# Side-chain preferences at a minibinder interface with MprA

A binder for this site on the transcriptional repressor MprA from Blautia has to cover exposed nonpolar side chains while accommodating the polar groups and charges around them. The surface is mostly helical and includes a short loop, and any polar group that is buried there needs a partner to replace the water it loses.

Target sequence: MQNVKDENVMRLLKKLNLAMESLGNAMMVKHGMSAAQCNVLGYLTDHEEQNICARDLHISLGLSKANVSSLLKKLKNGGYIDFMPDPSDERLKHICLTERADELKDEIEQGFNNLEGCMYQGFTEGEKLLLSELLGRMLSNLKQ

Starting minibinder, 63 residues: PMSQPPDETLATFRRVVEDTIRRLEGSDDNDDDDRRFLASARRMLRIIKQSDNMDDFQRRELQ

Folding the sequences together gives this model.
Amino acid sequence: MQNVKDENVMRLLKKLNLAMESLGNAMMVKHGMSAAQCNVLGYLTDHEEQNICARDLHISLGLSKANVSSLLKKLKNGGYIDFMPDPSDERLKHICLTERADELKDEIEQGFNNLEGCMYQGFTEGEKLLLSELLGRMLSNLKQ
Amino acid sequence: PMSQPPDETLATFRRVVEDTIRRLEGSDDNDDDDRRFLASARRMLRIIKQSDNMDDFQRRELQ
């Protein structure tokens, strides 16, 4: 009997991450966009009304500040975002989506929904919640 | 005489992948994300060359 229980969880997480990156790259290469750029743009479209800045991306996506800066530069050069001074604190720049980003929103959303649907096929809602809680707990332990 | 015409969707995808490879290889300031994307695009091109159409590409890419 072959059983996923015998495989190391850390190897499974690595395999999942690599598979998601590969699929994201293939999905978005027609726009000249890597999976990493797509993940940032997807987050921005999901949080459009929240005046997202680079610090929010660093915290929420777990990316280094250097990676965030480089990915934002690429998205700006591609015409997907602009920076505007935050009205409450001009030292902060918030990220604004362009019309070009709006044109991709549905495709990005559909891509994430399709991937999620495939990954959770056969899952109960309780299993999804438990998985999220367990993964979150592992992340919290590693940050200690 | 021409044989069966190539799959237009796959041919278009191949051109996009080749353009991406050319852009990233010509760049002087590639970071780690660019290098991974370039490696991914090169892998896509190898699979494209073995594929008859986009469905075949997608099947092979999951392997």

All structures and outcomes described here were computed, so statements about binding express the predicted quality of an interface and have not been tested by experiment.

## Binder helix 2 and the flanking helices

The first design combined Phe37Thr, Arg43Asn and Glu61Gln, and it ranked far lower than the starting sequence. Binder Phe37, on helix 2, had rested against target Asn25 and Val29 and the loop of Gly32, Met33 and Ser34. Binder Glu61 had hydrogen bonded to target Ser22, which Arg43 only grazed. The variant could not be placed reliably on the target. Loss of the broad ring contact was a plausible cause, although the changes were not separated.

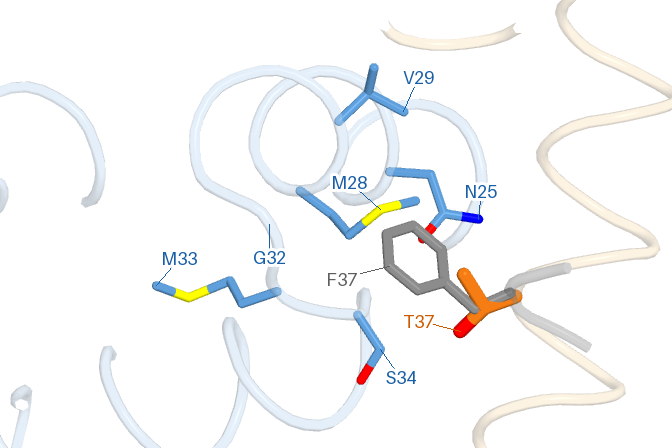
Phe37Thr is shown with the old side chain in gray, the new one in orange and target residues, including Asn25, Val29 and Met33, in blue. Only one of the repeated predictions is pictured each time, with dashes for its possible hydrogen bonds; the text follows the consensus of the predictions, so the two can differ.

Arg36Leu, Phe37Ile and Glu61Ile together were computed to be strongly unfavorable. Besides removing the ring, they eliminated the groups that formed a salt bridge to target Glu21 and a hydrogen bond to target Ser22. No dependable binding geometry emerged, which suggested that aliphatic side chains could not substitute for this mixture of interactions.

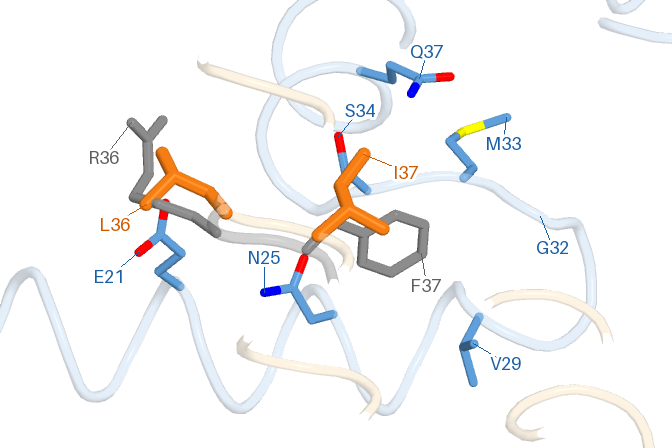
Phe37Ile and Arg36Leu are overlaid on the earlier pose, near target Glu21, Asn25 and Val29.

With Phe13Ser, Val16Leu and Leu62Arg, predicted binding was reduced. On binder helix 1, Phe13 had touched target Val29, and Val16 had touched Val29 and Lys30. On helix 3, Leu62 had met target Leu23. Putting serine and arginine at nonpolar contacts may have been costly, but the variant's placement was too uncertain to tell.

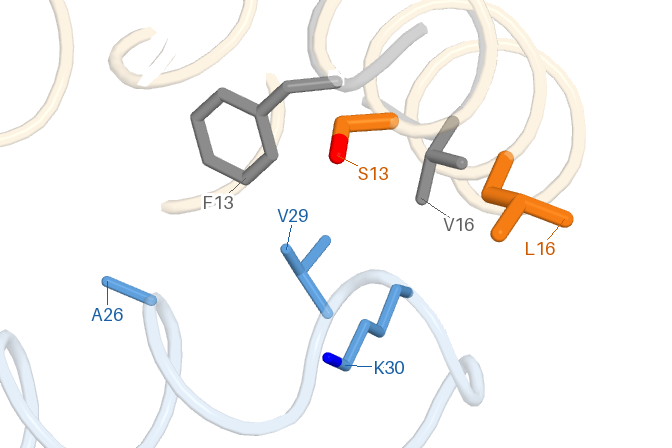
Val16Leu and Phe13Ser appear beside target Ala26, Val29 and Lys30.

A design carrying Asp33Tyr, Met44Leu and Leu62Trp ranked lower than the start. Binder Asp33 had hydrogen bonded to target Ser34, lain against Leu71 and paired with Lys74, a charge interaction that tyrosine cannot supply. The other changes reshaped the side chains facing target Asn25, Ala26 and Leu23. Without a trustworthy model of the complex, their separate effects were unknown.

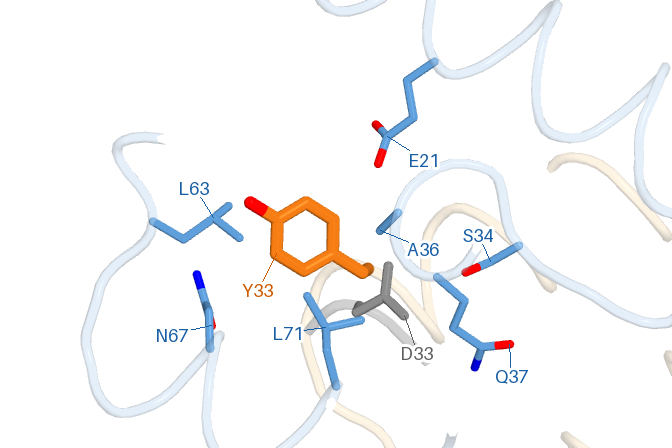
Asp33Tyr is shown among target residues including Ser34, Gln37 and Leu71.

The predicted effect of Asp34Glu with Phe37His was strongly negative. Binder Asp34 had formed a salt bridge with target Lys74, and glutamate kept that charge on a longer side chain. Histidine offered a smaller, more polar ring than phenylalanine, perhaps a poorer cover for the target loop. The new contacts could not be assigned.

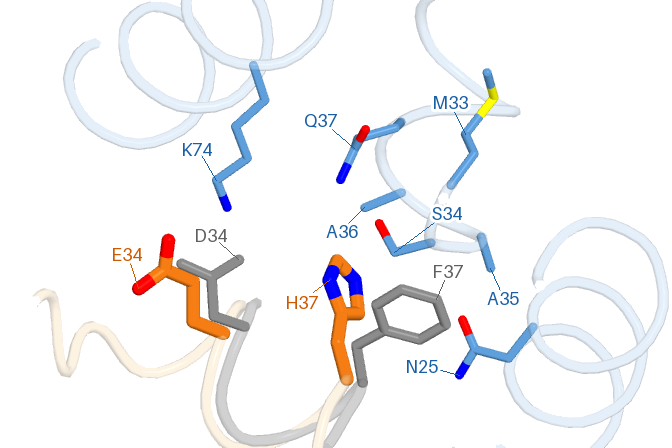
Phe37His and Asp34Glu are superimposed on the earlier pose, with target Asn25, Met33, Ser34 and Lys74.

Pairing Arg36Gln with Phe37Leu greatly reduced predicted binding. Glutamine lacked the charge that had complemented target Glu21, and leucine was hydrophobic but had no flat face to lay against the loop. The binder's position was again unresolved, and the starting sequence remained the best design so far.

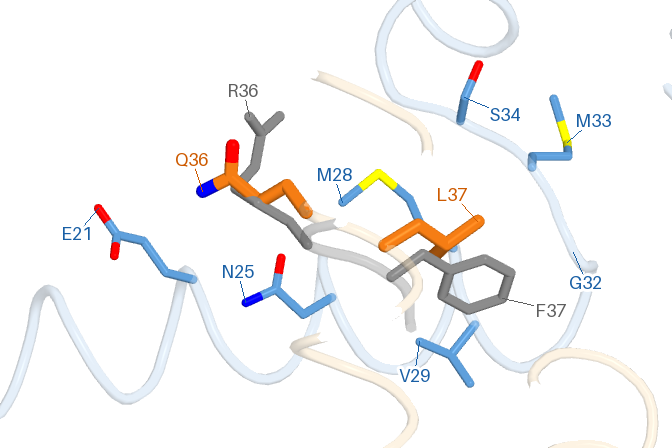
Phe37Leu and Arg36Gln are drawn with target Glu21, Asn25, Val29 and Met33.

## Helix 1 and the N-terminal loop

Val16Tyr, made alone, was computed to be strongly favorable. Like the valine, binder Tyr16 lay against target Val29 and Lys30, and nearby Phe13 gained a contact with target Ala26. An aromatic ring probably covered this surface, including the hydrocarbon stem of the lysine, more fully than a short branched side chain. This became the best design so far.

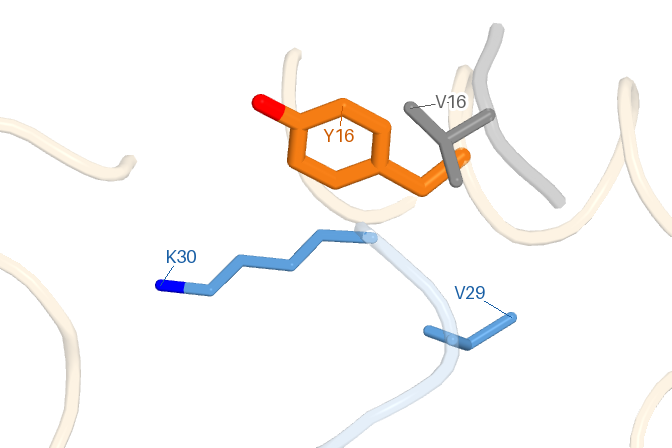
Val16Tyr is shown next to target Val29 and Lys30.

When Ser3Phe and Gln4Leu were added to it, predicted binding improved. Neither original residue in the binder's N-terminal loop had made a persistent contact. Phe3 now reached target Leu23 and Met27, Leu4 also met Met27, and binder Met44 picked up target Val29. The pair appeared to extend the interface over exposed nonpolar surface, and both changes were carried forward with Tyr16.

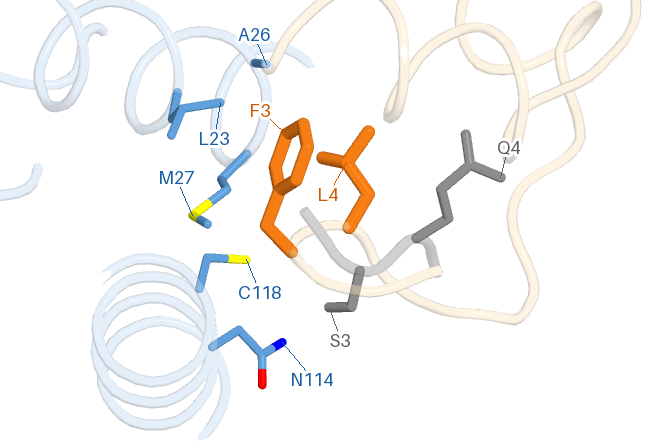
Ser3Phe and Gln4Leu appear with target Leu23, Met27, Asn114 and Cys118.

## Helix 2 against the target loop

Phe37Thr with Leu62Val ranked far lower than the best design so far. Binder Thr37 kept only target Ser34 from the patch that the ring had covered, whereas Val62 still met target Leu23. Elsewhere, binder Phe3 lost target Met27, and binder Thr20 and Met44 lost target Val29. The pattern suggested that the ring helped seat other parts of the binder, though a contribution from Val62 could not be excluded.

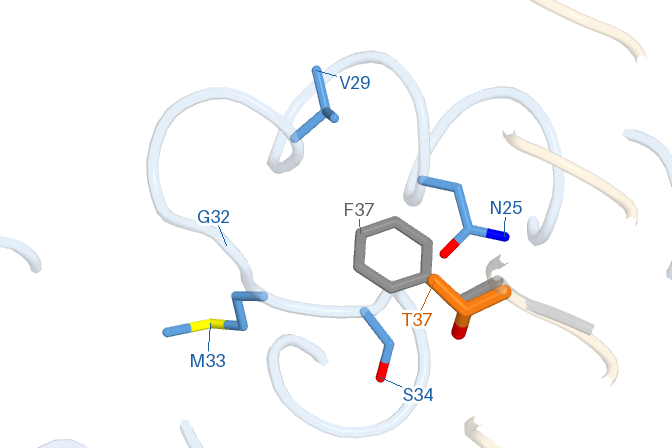
Phe37Thr is shown with target Asn25, Val29, Gly32, Met33 and Ser34.

For Glu8Asp, Phe37Ile and Arg43Glu, the predicted effect was strongly negative. Binder Glu8 had only brushed target Lys30, while Arg43 in this background had hydrogen bonded to target Ser22. The variant gave no credible bound arrangement. Either the missing ring or the charge reversal at position 43 could have contributed.

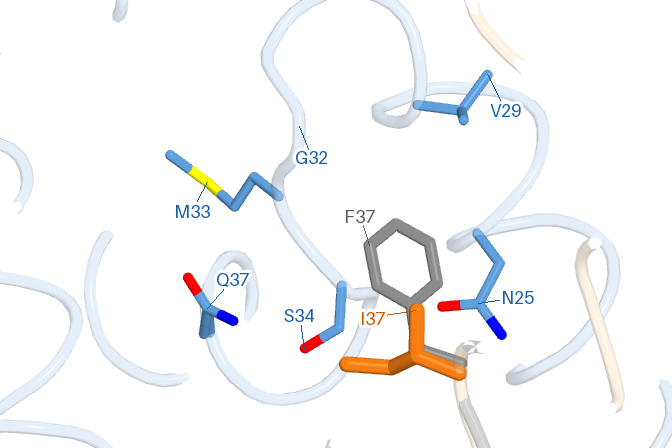
Phe37Ile is laid onto the earlier pose beside target Asn25, Val29, Ser34 and Gln37.

Asp33Leu and Ser40Thr sharply reduced predicted binding. Binder Asp33 had sat near the like charge of target Glu21, but it had also bonded to target Ser34 and Lys74, and leucine could make neither polar interaction. Binder Ser40 had hydrogen bonded to target Asn25 at close range, where threonine's extra methyl group may have been hard to fit. No reliable complex was available to check either explanation.

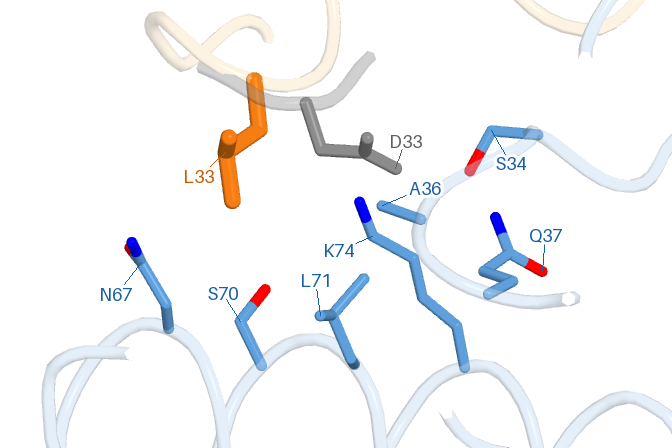
Asp33Leu is overlaid on the earlier pose near target Ser34, Leu71 and Lys74.

## The chain ends and helix 1

The combination of Leu4Phe, Tyr16His and Glu61Phe ranked higher than the best design so far. Binder Phe4 kept target Met27 and added Ala26, and Phe3 gained target Asn114. Binder Phe61 replaced the hydrogen bond to target Ser22 with packing against Ser22 and Ala26, small residues that leave room for a ring. His16 retained target Lys30 but lost Val29. The added aromatic coverage may have outweighed that loss, although no change was isolated. All three were carried forward.

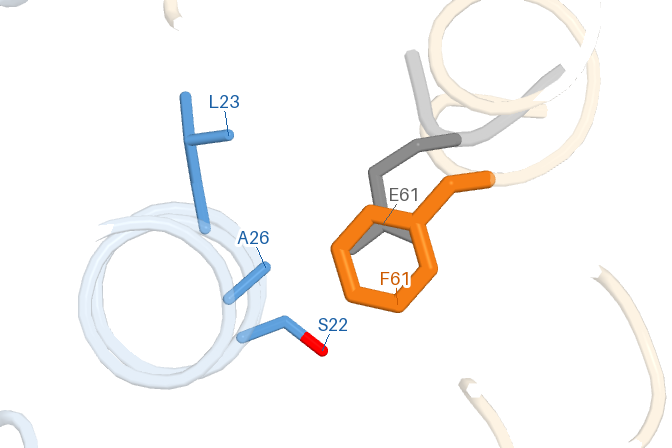
Glu61Phe is shown beside target Ser22, Leu23 and Ala26.

After Met2Asn and Thr12Asp, predicted binding was essentially unchanged. Binder position 2 only skimmed target Asn114 with either side chain, and position 12 had no lasting contact before or after. This was consistent with both lying outside the main interface, and the changes were not kept.

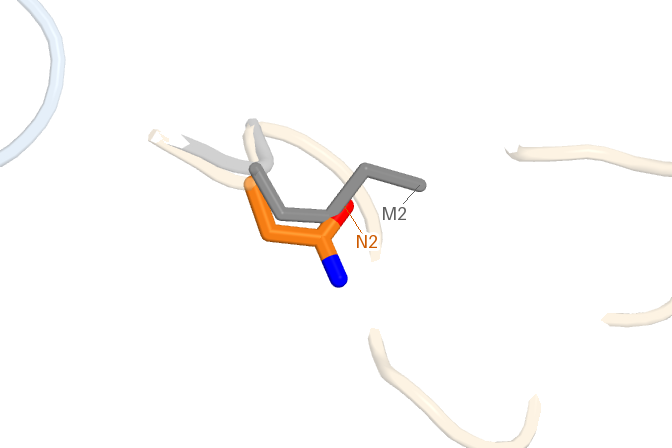
Met2Asn is shown with no target residue close enough to be drawn.

## Contacts around target Val29 and Lys74

Asp33Ala, Phe37Tyr and Leu62Val were computed to be unfavorable. Binder Ala33 gave up the contacts with target Ser34, Leu71 and Lys74. Tyr37 preserved most of the ring's packing and hydrogen bonded to the backbone of target Met33, but no longer touched Val29. Binder Val62 stayed on target Leu23, and His16 gained Val29. The setback was smaller than in other designs altered at position 37, possibly because a six-membered aromatic ring remained.

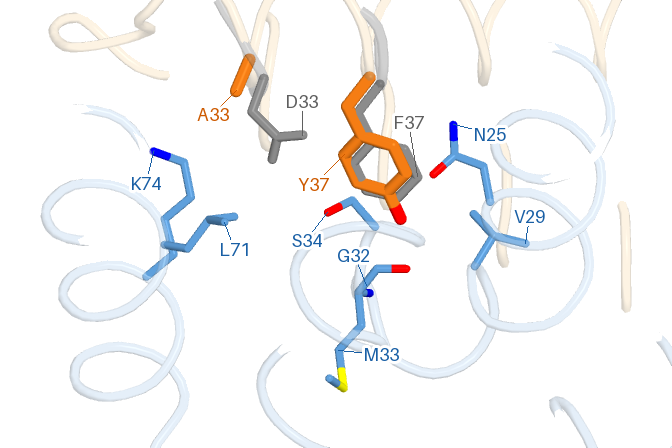
Phe37Tyr and Asp33Ala appear with target Asn25, Met33, Ser34, Leu71 and Lys74.

The design with Asp31Trp, Phe37Leu and Ser40Leu ranked far lower. It removed a carboxylate paired with target Lys74, the ring on the target loop and the hydroxyl bonded to target Asn25. Bulkier residues at binder positions 31 and 40 may also have crowded the interface, but the bound structure was too uncertain to show this.

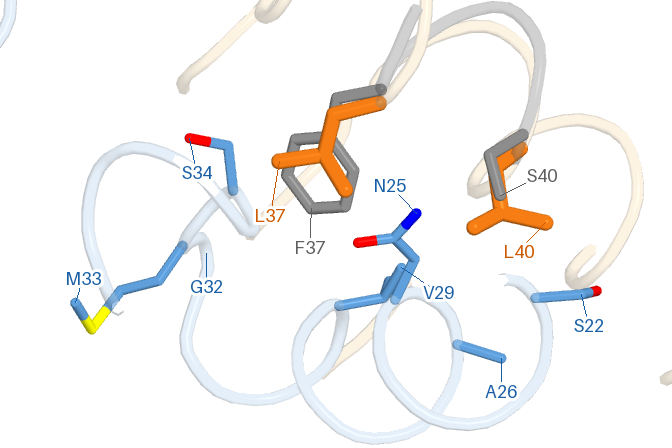
Phe37Leu and Ser40Leu are superimposed on the earlier pose with target Ser22, Asn25, Val29 and Met33.

Phe13Ala on its own had a negative predicted effect. Binder Phe13 had covered target Ala26 and Val29, whereas alanine made no stable contact, presumably because its methyl group could not span the gap. Binder Asp33 also lost its contact with target Leu71. Phenylalanine was retained.

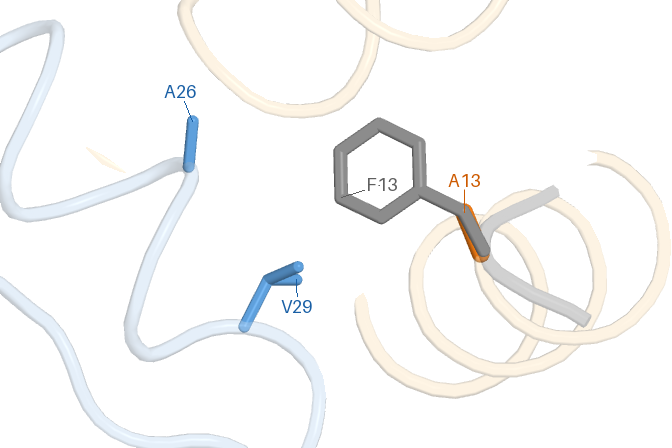
Phe13Ala is shown facing target Ala26 and Val29.

## The assembled interface

The best design overall carried Ser3Phe, Gln4Phe, Val16His and Glu61Phe. It ranked far higher than the start, and its interface was predicted with confidence.

Final sequence: PMFFPPDETLATFRRHVEDTIRRLEGSDDNDDDDRRFLASARRMLRIIKQSDNMDDFQRRFLQ

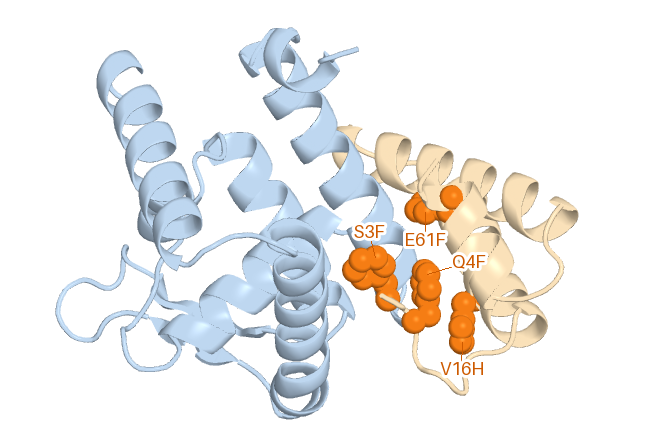
The whole final complex is shown with the target in pale blue, the binder in pale orange and the side chains that differ from the start as orange spheres.

The predictions favor aromatic coverage of the target helix from Ser22 to Lys30 and of the adjoining loop. Phenylalanine is preferred at binder position 37, since every design that replaced it ranked lower, although always with other changes present. Single changes support a large side chain at position 13 and tyrosine over valine at position 16, where histidine was also accepted in combination. Grouped changes support phenylalanines at positions 3, 4 and 61, around target Leu23, Ala26 and Met27, alongside the retained nonpolar residues Met44 and Leu62.

The favored designs also keep their polar partners, although none was tested alone. Binder Asp31, Asp33 and Asp34 pair with target Lys74, and Arg36 pairs with target Glu21. The small Ser40 hydrogen bonds to target Asn25, and Arg23, which was never varied, to the backbone of target Gly32. The predictions argue against aliphatic or smaller polar residues at position 37, against truncating Phe13, and against combinations that remove these charges or enlarge Ser40.